# Designing a minibinder against a YokE-like PH domain

The target is a YokE-like PH domain-containing protein from Bacillota.

Target sequence: MTFYEQMVPLLSNLLEIGETLKAPIYGTLLQKKRNYTFGYLGLSENAILVSLLQGDSKKLKGTNRIPFSSIQKTKVRKSLFPLQYILQIYLTDGDMIKFRISKKVYGFATQEENLDIFLNKMKTYT

Starting binder sequence: MEELVQIFLSFLDNPFKVQETFDEIEKYRGVIKEAFEEVARRASPEKLMGVNQIEAIVGDHFFDSN

This is the structural model for those sequences.
């Protein structure tokens, strides 16, 4: 099963009625003490969609739907490592979610185009 | 560079264990990006997810950990 065949179904399951999936990307949830969770992110009309994978496998570990109305602000910066970005999402309840996202993902040709769309949307919540 | 490529290739099926070799990888810091490009050329298509995962771990540790 290809990278793409898993991404769209897993993200689309988080859509509400009348929503469409936009800008699917692959990325990494950054956690403390060398814990990393890989997964897929996407946009709907109303939310960030997150599907997290178990370990380095294709098995679903968990999902999260982050309504745009729950976002206090975001910060987007370039990593010191080439072609990577750090995205921080600050929620209205005081929590912060942090992702590392590469502009180039081997095996996923549309990552760069989709990441540009994704990050432009994120920058509207500053 | 070939030494770093071999390190990364050895962890394609267990990307998280690349963290055990960070001291060794430090010796080749200047060629990390080039090494990933070569690893991606050599890896079979089904191993490319491992390449991306190692790259995320290594990038985080060596360039953005402060």

All structures and binding effects described here are computed predictions, not experimental measurements.

## 1. Glu55Met

The starting design is the first template, the design on which replacements are made and against which they are judged. Its Glu55, in helix 4, rests against target Phe81 and becomes methionine. The predicted verdict on Glu55Met is reduced binding.

Methionine keeps that contact and also reaches target Tyr106, so the contacts do not explain the loss. The template stands.

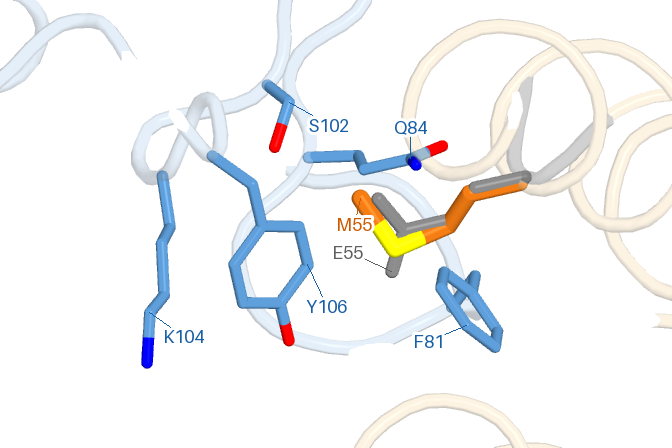
Binder Glu55Met near target Phe81 and Tyr106, with the old side chain gray, the new one orange and target residues blue. In every panel, a dashed line is a polar contact in that particular model; the text goes by what most predictions agree on, which may be fewer bonds.

## 2. Glu37Met/Ala56Asn

Binder Glu37, in helix 3, grazes target Tyr106, while binder Ala56, in helix 4, lightly contacts target Thr28, Phe38, Gln84 and Arg100. Predicted binding verdict for the pair: greatly worsened.

Binder Met37 stays peripheral. The new asparagine hydrogen-bonds to target Thr28 and Gln84, but binder Phe16 loses target Tyr36 and Phe38, and binder Gln19 loses target Arg34. A larger residue at position 56 may shift the binder, though neither replacement is tested alone.

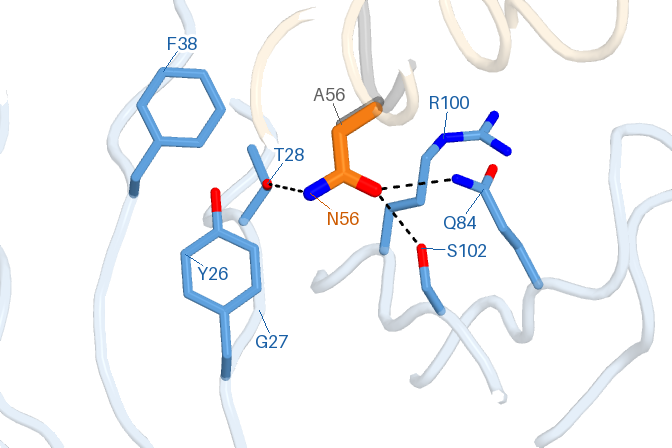
Binder Ala56Asn among target Thr28, Phe38, Gln84 and Arg100.

## 3. Glu37Phe/Asn52Met

Binder Glu37 only skims target Tyr106. Binder Asn52, in helix 4, lies against target Val105 and Tyr106 and hydrogen-bonds to the latter's backbone. For the modelled complex, Glu37Phe/Asn52Met is a strongly affinity-reducing change.

The variant cannot be placed reliably on the target. Methionine lacks the amide of asparagine, so losing the backbone bond is a plausible cause, but the added phenylalanine may contribute.

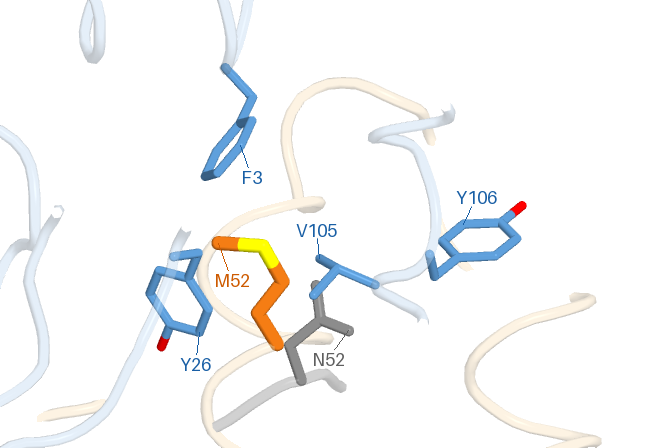
Binder Asn52Met with target Val105 and Tyr106.

## 4. Glu37Gln/Glu55Pro

This trial replaces binder Glu37, at the fringe of target Tyr106, and binder Glu55, beside target Phe81. The computed verdict is much weaker binding.

Binder Gln37 has no lasting partner, and the backbone of binder Pro55 hydrogen-bonds to target Gln84. Binder Phe36 moves from target Phe81 to Tyr106, while binder Phe16 leaves target Tyr36 and Phe38. Proline within helix 4 may distort it, which would fit such scattered changes.

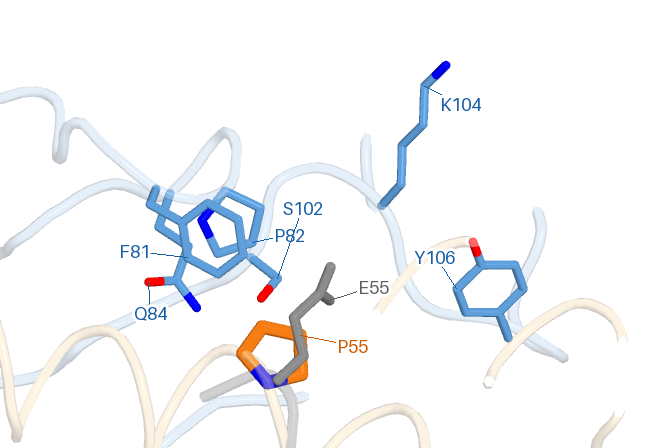
Binder Glu55Pro near target Phe81, Gln84 and Tyr106.

## 5. Lys33Tyr/His61Tyr

Binder Lys33, in helix 3, brushes the target loop residues Phe81, Pro82 and Leu83. Binder His61, in helix 4, just reaches target Arg34. Predicted binding verdict, Lys33Tyr/His61Tyr in the binder: improved.

Binder Tyr33 settles onto target Phe81 and Pro82. Binder Tyr61 lies against target Arg34 and hydrogen-bonds to it, while binder Gln19 loses that arginine. The broad rings probably turn marginal contacts into useful packing, although their shares cannot be separated. Both enter the template.

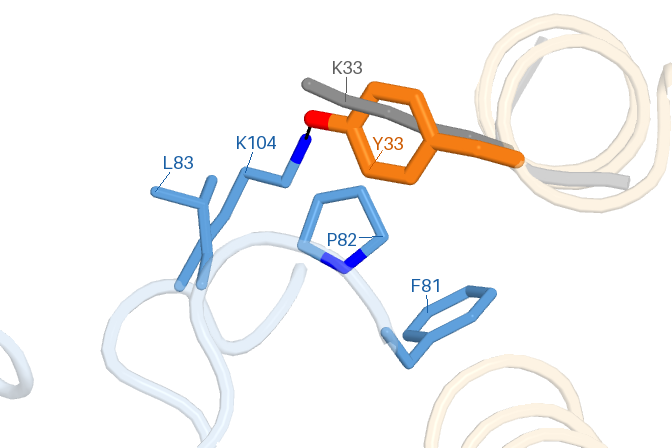
Binder Lys33Tyr beside target Phe81, Pro82, Leu83 and Lys104.

## 6. Met49Pro

Binder Met49, early in helix 4, touches target Phe3 and Ser57 in the template. For the binder in complex with the target, Met49Pro is predicted to be an affinity-enhancing change.

Proline sits against target Phe3 and Tyr4. Helices tolerate proline best near their start, and its compact, rigid ring may suit this aromatic patch. The replacement is carried forward.

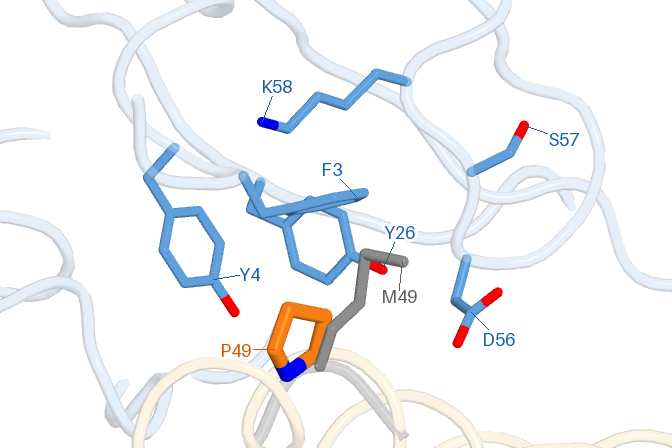
Binder Met49Pro near target Phe3, Tyr4 and Ser57.

## 7. Asn52Gln

Binder Asn52 now hydrogen-bonds to target Tyr4 as well as the Tyr106 backbone, and rests on target Val105 and Tyr106. The modelled verdict on Asn52Gln is reduced binding.

Glutamine adds contact with target Tyr26 and a bond to the target Lys104 backbone, but gives up the bond to Tyr4. Farther away, binder Asp64 loses its salt bridge to target Arg77. The longer side chain may nudge helix 4 out of position. The template keeps asparagine.

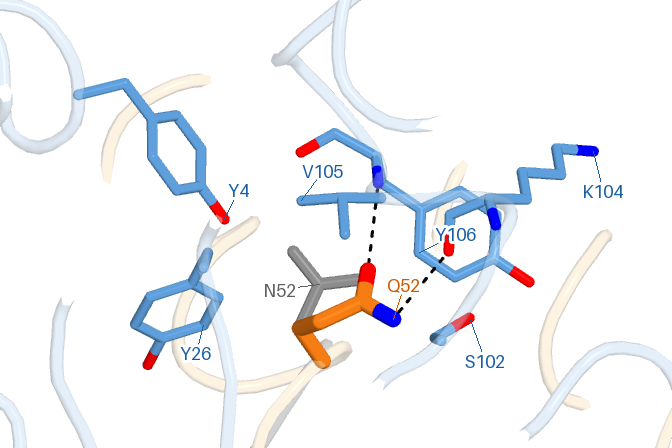
Binder Asn52Gln among target Tyr4, Tyr26, Lys104 and Tyr106.

## 8. Phe16Lys

Binder Phe16, in helix 2, covers target Tyr36, Phe38 and Gly55. Computed binding verdict, Phe16Lys in the binder: about steady.

Lysine still meets target Phe38 and hydrogen-bonds to the backbone of target Tyr36. The new bond may offset the lost ring packing. The replacement is not adopted.

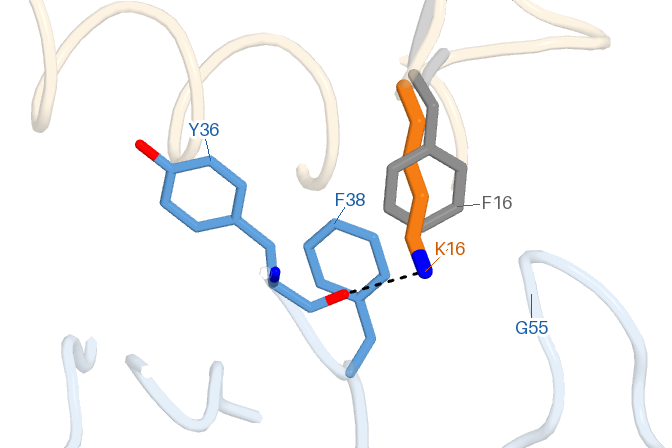
Binder Phe16Lys with target Tyr36, Phe38 and Gly55.

## 9. Phe36Val/Glu55Met

Binder Phe36, in helix 3, and binder Glu55 both lean on target Phe81. In the predicted complex, Phe36Val/Glu55Met is a sharply affinity-reducing change.

Valine makes no persistent contact, while methionine touches target Phe81 and Tyr106 and bonds through its backbone to target Gln84. Binder Pro49 loses target Tyr4, and binder Asp64 loses its salt bridge to target Arg77. Changing both residues together may unsettle the two ends of helix 4.

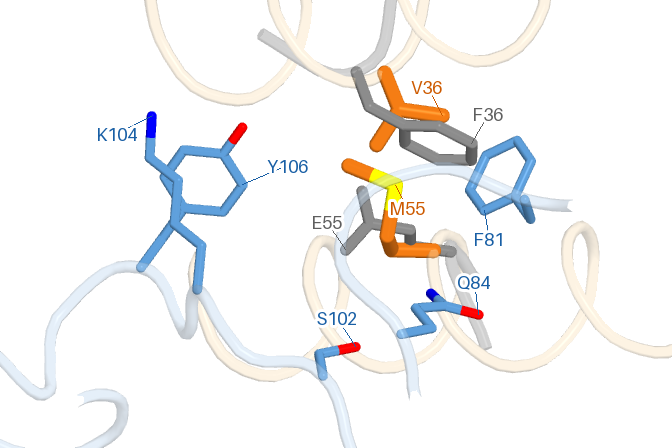
Binder Phe36Val/Glu55Met near target Phe81, Gln84 and Tyr106.

## 10. Phe63Leu

Binder Phe63, late in helix 4, nestles against target Leu80 and Phe81. The predicted verdict on Phe63Leu is greatly reduced binding.

No dependable bound arrangement emerges, so new contacts cannot be assigned. Since leucine is also hydrophobic, the result suggests that this target loop needs the size or flat face of the ring.

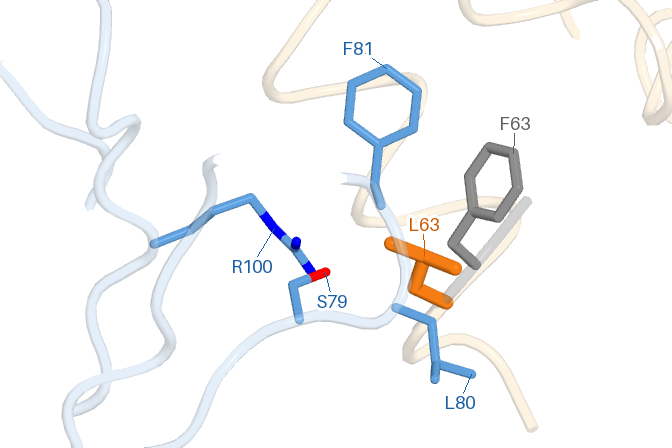
Binder Phe63Leu with target Ser79, Leu80, Phe81 and Arg100.

## 11. Pro49Ser/Glu55Asp

Binder Pro49 contacts target Phe3 and Tyr4, and binder Glu55 contacts target Phe81. Modelled binding verdict for the two replacements: much worse.

Serine only grazes the aromatic patch. Aspartate trades the Phe81 contact for hydrogen bonds to target Gln84 and Ser102, and the salt bridge from binder Glu37 to target Lys104 disappears. The new polar bonds apparently fail to repay the lost packing.

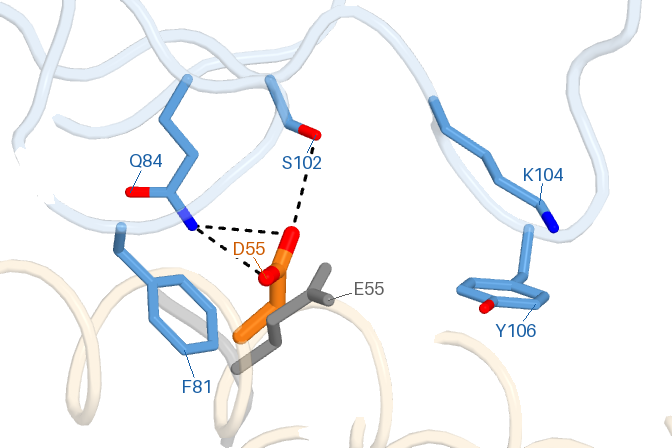
Binder Glu55Asp near target Phe81, Gln84 and Ser102.

## 12. Phe11Asn/Phe36Val

Binder Phe11, in helix 1, has no regular target partner, whereas binder Phe36 touches target Phe81. For the complex, Phe11Asn/Phe36Val is expected to be a roughly affinity-neutral change.

Binder Asn11 stays out of the interface, and the valine finds target Tyr106. The ring at binder position 36 thus seems dispensable here, suggesting that the loss in trial 9 depends on the combination. Neither replacement is kept.

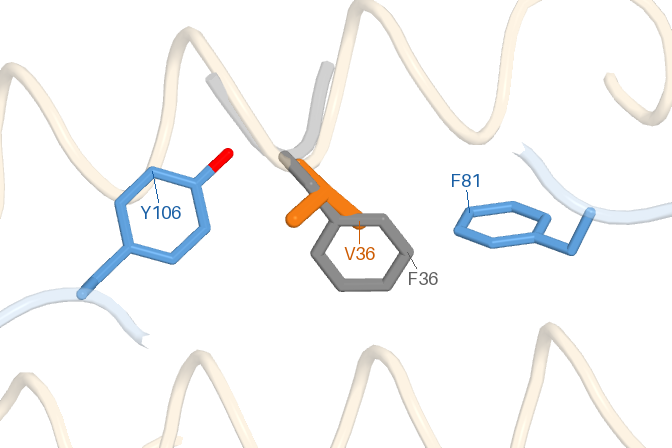
Binder Phe36Val with target Phe81 and Tyr106.

## 13. Gln19Met/Glu55Met

Binder Gln19, in helix 2, makes glancing contact with target Arg34 and Tyr36, and binder Glu55 adjoins target Phe81. The computed verdict on Gln19Met/Glu55Met is essentially unchanged binding.

Binder Met19 rests on target Tyr36 and binder Met55 adds target Tyr106, but binder Glu37 loses its salt bridge to target Lys104. These gains and losses may cancel. The template stays as it is.

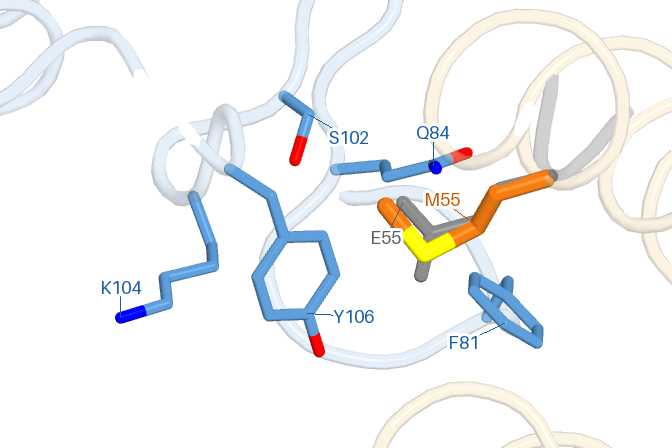
Binder Glu55Met beside target Phe81, Lys104 and Tyr106.

## 14. Glu55Met

Binder Glu55, still against target Phe81, is now replaced alone. Predicted binding verdict, Glu55Met in this template: about steady.

Methionine again adds target Tyr106 while the salt bridge to target Lys104 is lost. Comparison with trial 13 suggests that Gln19Met contributes little there. Comparison with trial 1 shows that one replacement can fare differently on different templates. Glutamate stays.

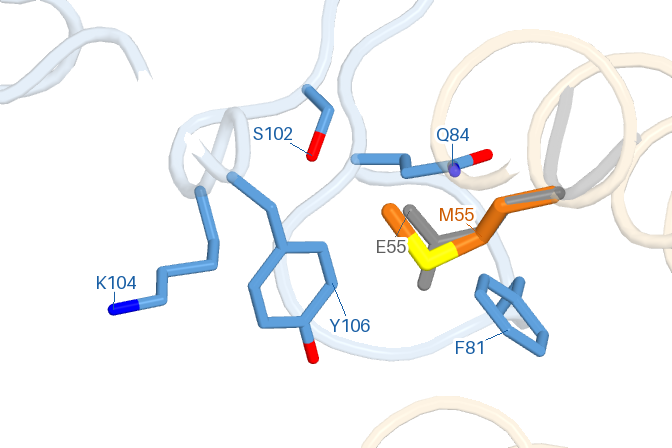
Binder Glu55Met among target Phe81, Gln84, Ser102, Lys104 and Tyr106.

## 15. Gln19Met/Gly59Ser

Binder Gln19 brushes target Arg34 and Tyr36, while binder Gly59, in helix 4, scarcely reaches target Phe81 and Arg100. For the modelled complex, Gln19Met/Gly59Ser is an affinity-enhancing change.

Methionine lies along target Arg34 and Tyr36. Serine meets target Phe81 and hydrogen-bonds to target Gln84. Meanwhile, binder Phe36 loses target Phe81, and binder Gln53 loses its bond to target Tyr26. Serine may fill a small gap and steady the helix. Trials 13 and 14 hint that it matters more than the methionine, but it is never tested alone. Both join the template.

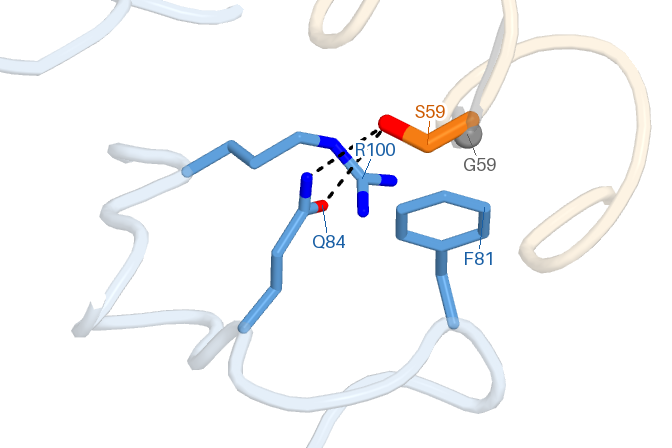
Binder Gly59Ser near target Phe81, Gln84 and Arg100.

## 16. Ala40Glu/Phe63Ala

Binder Ala40, in helix 3, touches target Tyr106, and binder Phe63 covers target Leu80 and Phe81. The predicted verdict on the pair is far weaker binding.

Both new residues keep those partners, though binder Tyr33 loses a hydrogen bond to target Lys104 and binder Asp60 loses packing against target Arg100. Alanine probably covers too little of the loop, and a charge beside target Tyr106 may add to the cost.

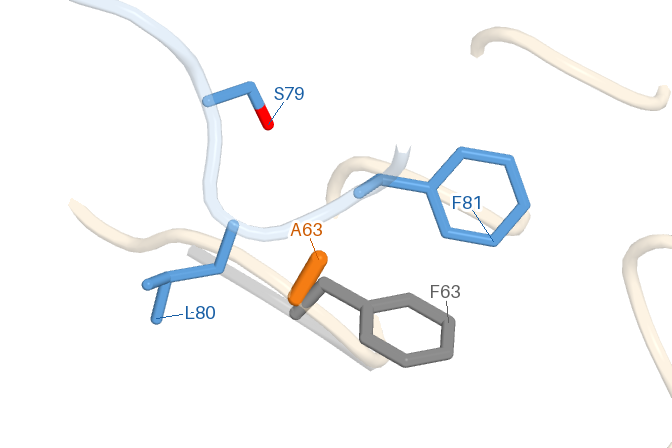
Binder Phe63Ala beside target Ser79, Leu80 and Phe81.

## 17. Phe22Met

Binder Phe22, in helix 2, leans against target Arg34. Computed binding verdict, Phe22Met in the binder: little changed.

Methionine holds no consistent target contact. The original contact probably contributes little, perhaps because binder Met19 and Tyr61 also meet that arginine. The template keeps phenylalanine.

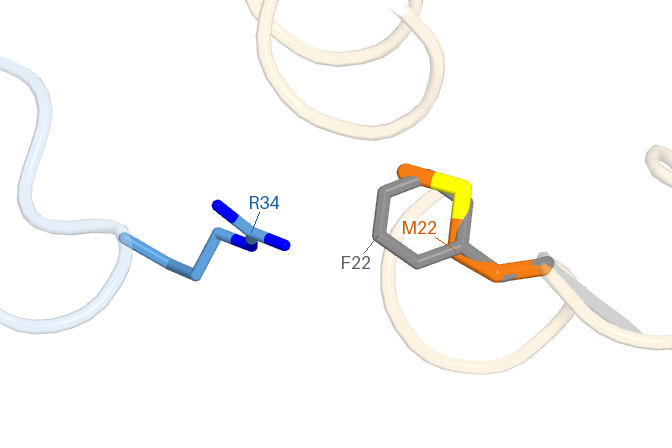
Binder Phe22Met with target Arg34.

## 18. Phe63Leu

Binder Phe63, against target Leu80 and Phe81, becomes leucine on a template that now carries Met19 and Ser59. For this complex, Phe63Leu is predicted to be a strongly affinity-reducing change.

Leucine reaches both loop residues and binder Phe36 regains target Phe81. However, binder Asp64 loses its salt bridge to target Arg77, and binder Phe22 leaves target Arg34. Touching the same partners seems insufficient without the ring's shape. The replacement is dropped.

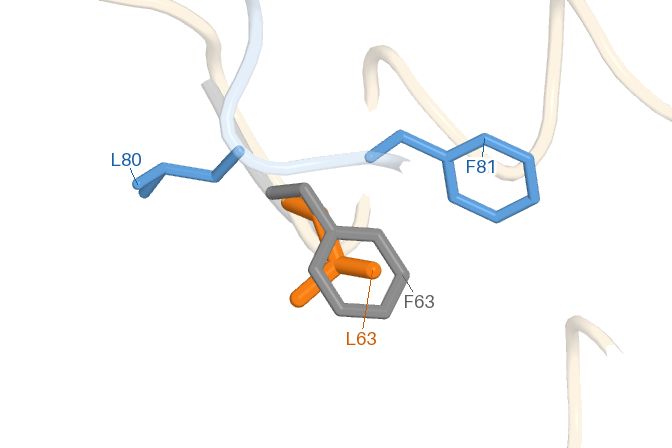
Binder Phe63Leu next to target Leu80 and Phe81.

## The resulting design

The best design is the template from trial 15, carrying Gln19Met/Lys33Tyr/Met49Pro/Gly59Ser/His61Tyr. It is predicted to bind far better than the start, with a confidently modelled interface.

Final binder sequence: MEELVQIFLSFLDNPFKVMETFDEIEKYRGVIYEAFEEVARRASPEKLPGVNQIEAIVSDYFFDSN

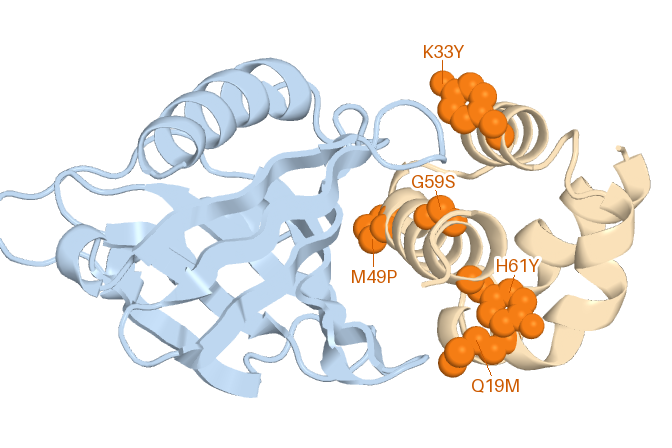
The final complex, with the target pale blue, the binder pale orange and side chains that differ from the start as orange spheres.

## What the predictions favor

The predictions favor aromatic cover for the target loop from Leu80 to Pro82. Binder Phe63 has the clearest support, and Tyr33 joins it on that loop. Nearby, a small polar serine at binder position 59 reaches target Gln84. Around target Arg34, the favored design offers Met19 and Tyr61, though these, like Tyr33 and Ser59, are adopted only in pairs.

Helix 4 carries much of the interface. The predictions prefer proline at binder position 49 against target Phe3 and Tyr4, and a short amide at 52 for target Tyr4 and the Tyr106 backbone. Binder Asp60 pairs with target Arg100, and binder Asp64 with target Arg77 and Arg100, so acids appear suitable there, although neither is varied. Binder positions 16 and 22 tolerate the replacements tried, and nothing tried at 55 improves on glutamate.

The predictions disfavor shrinking binder Phe63, lengthening binder Asn52 and combining Phe36Val with Glu55Met. Paired trials also caution against proline or aspartate at binder position 55 and asparagine at 56. Extra hydrogen bonds offer little predicted benefit when the established packing and salt bridges give way to make room for them.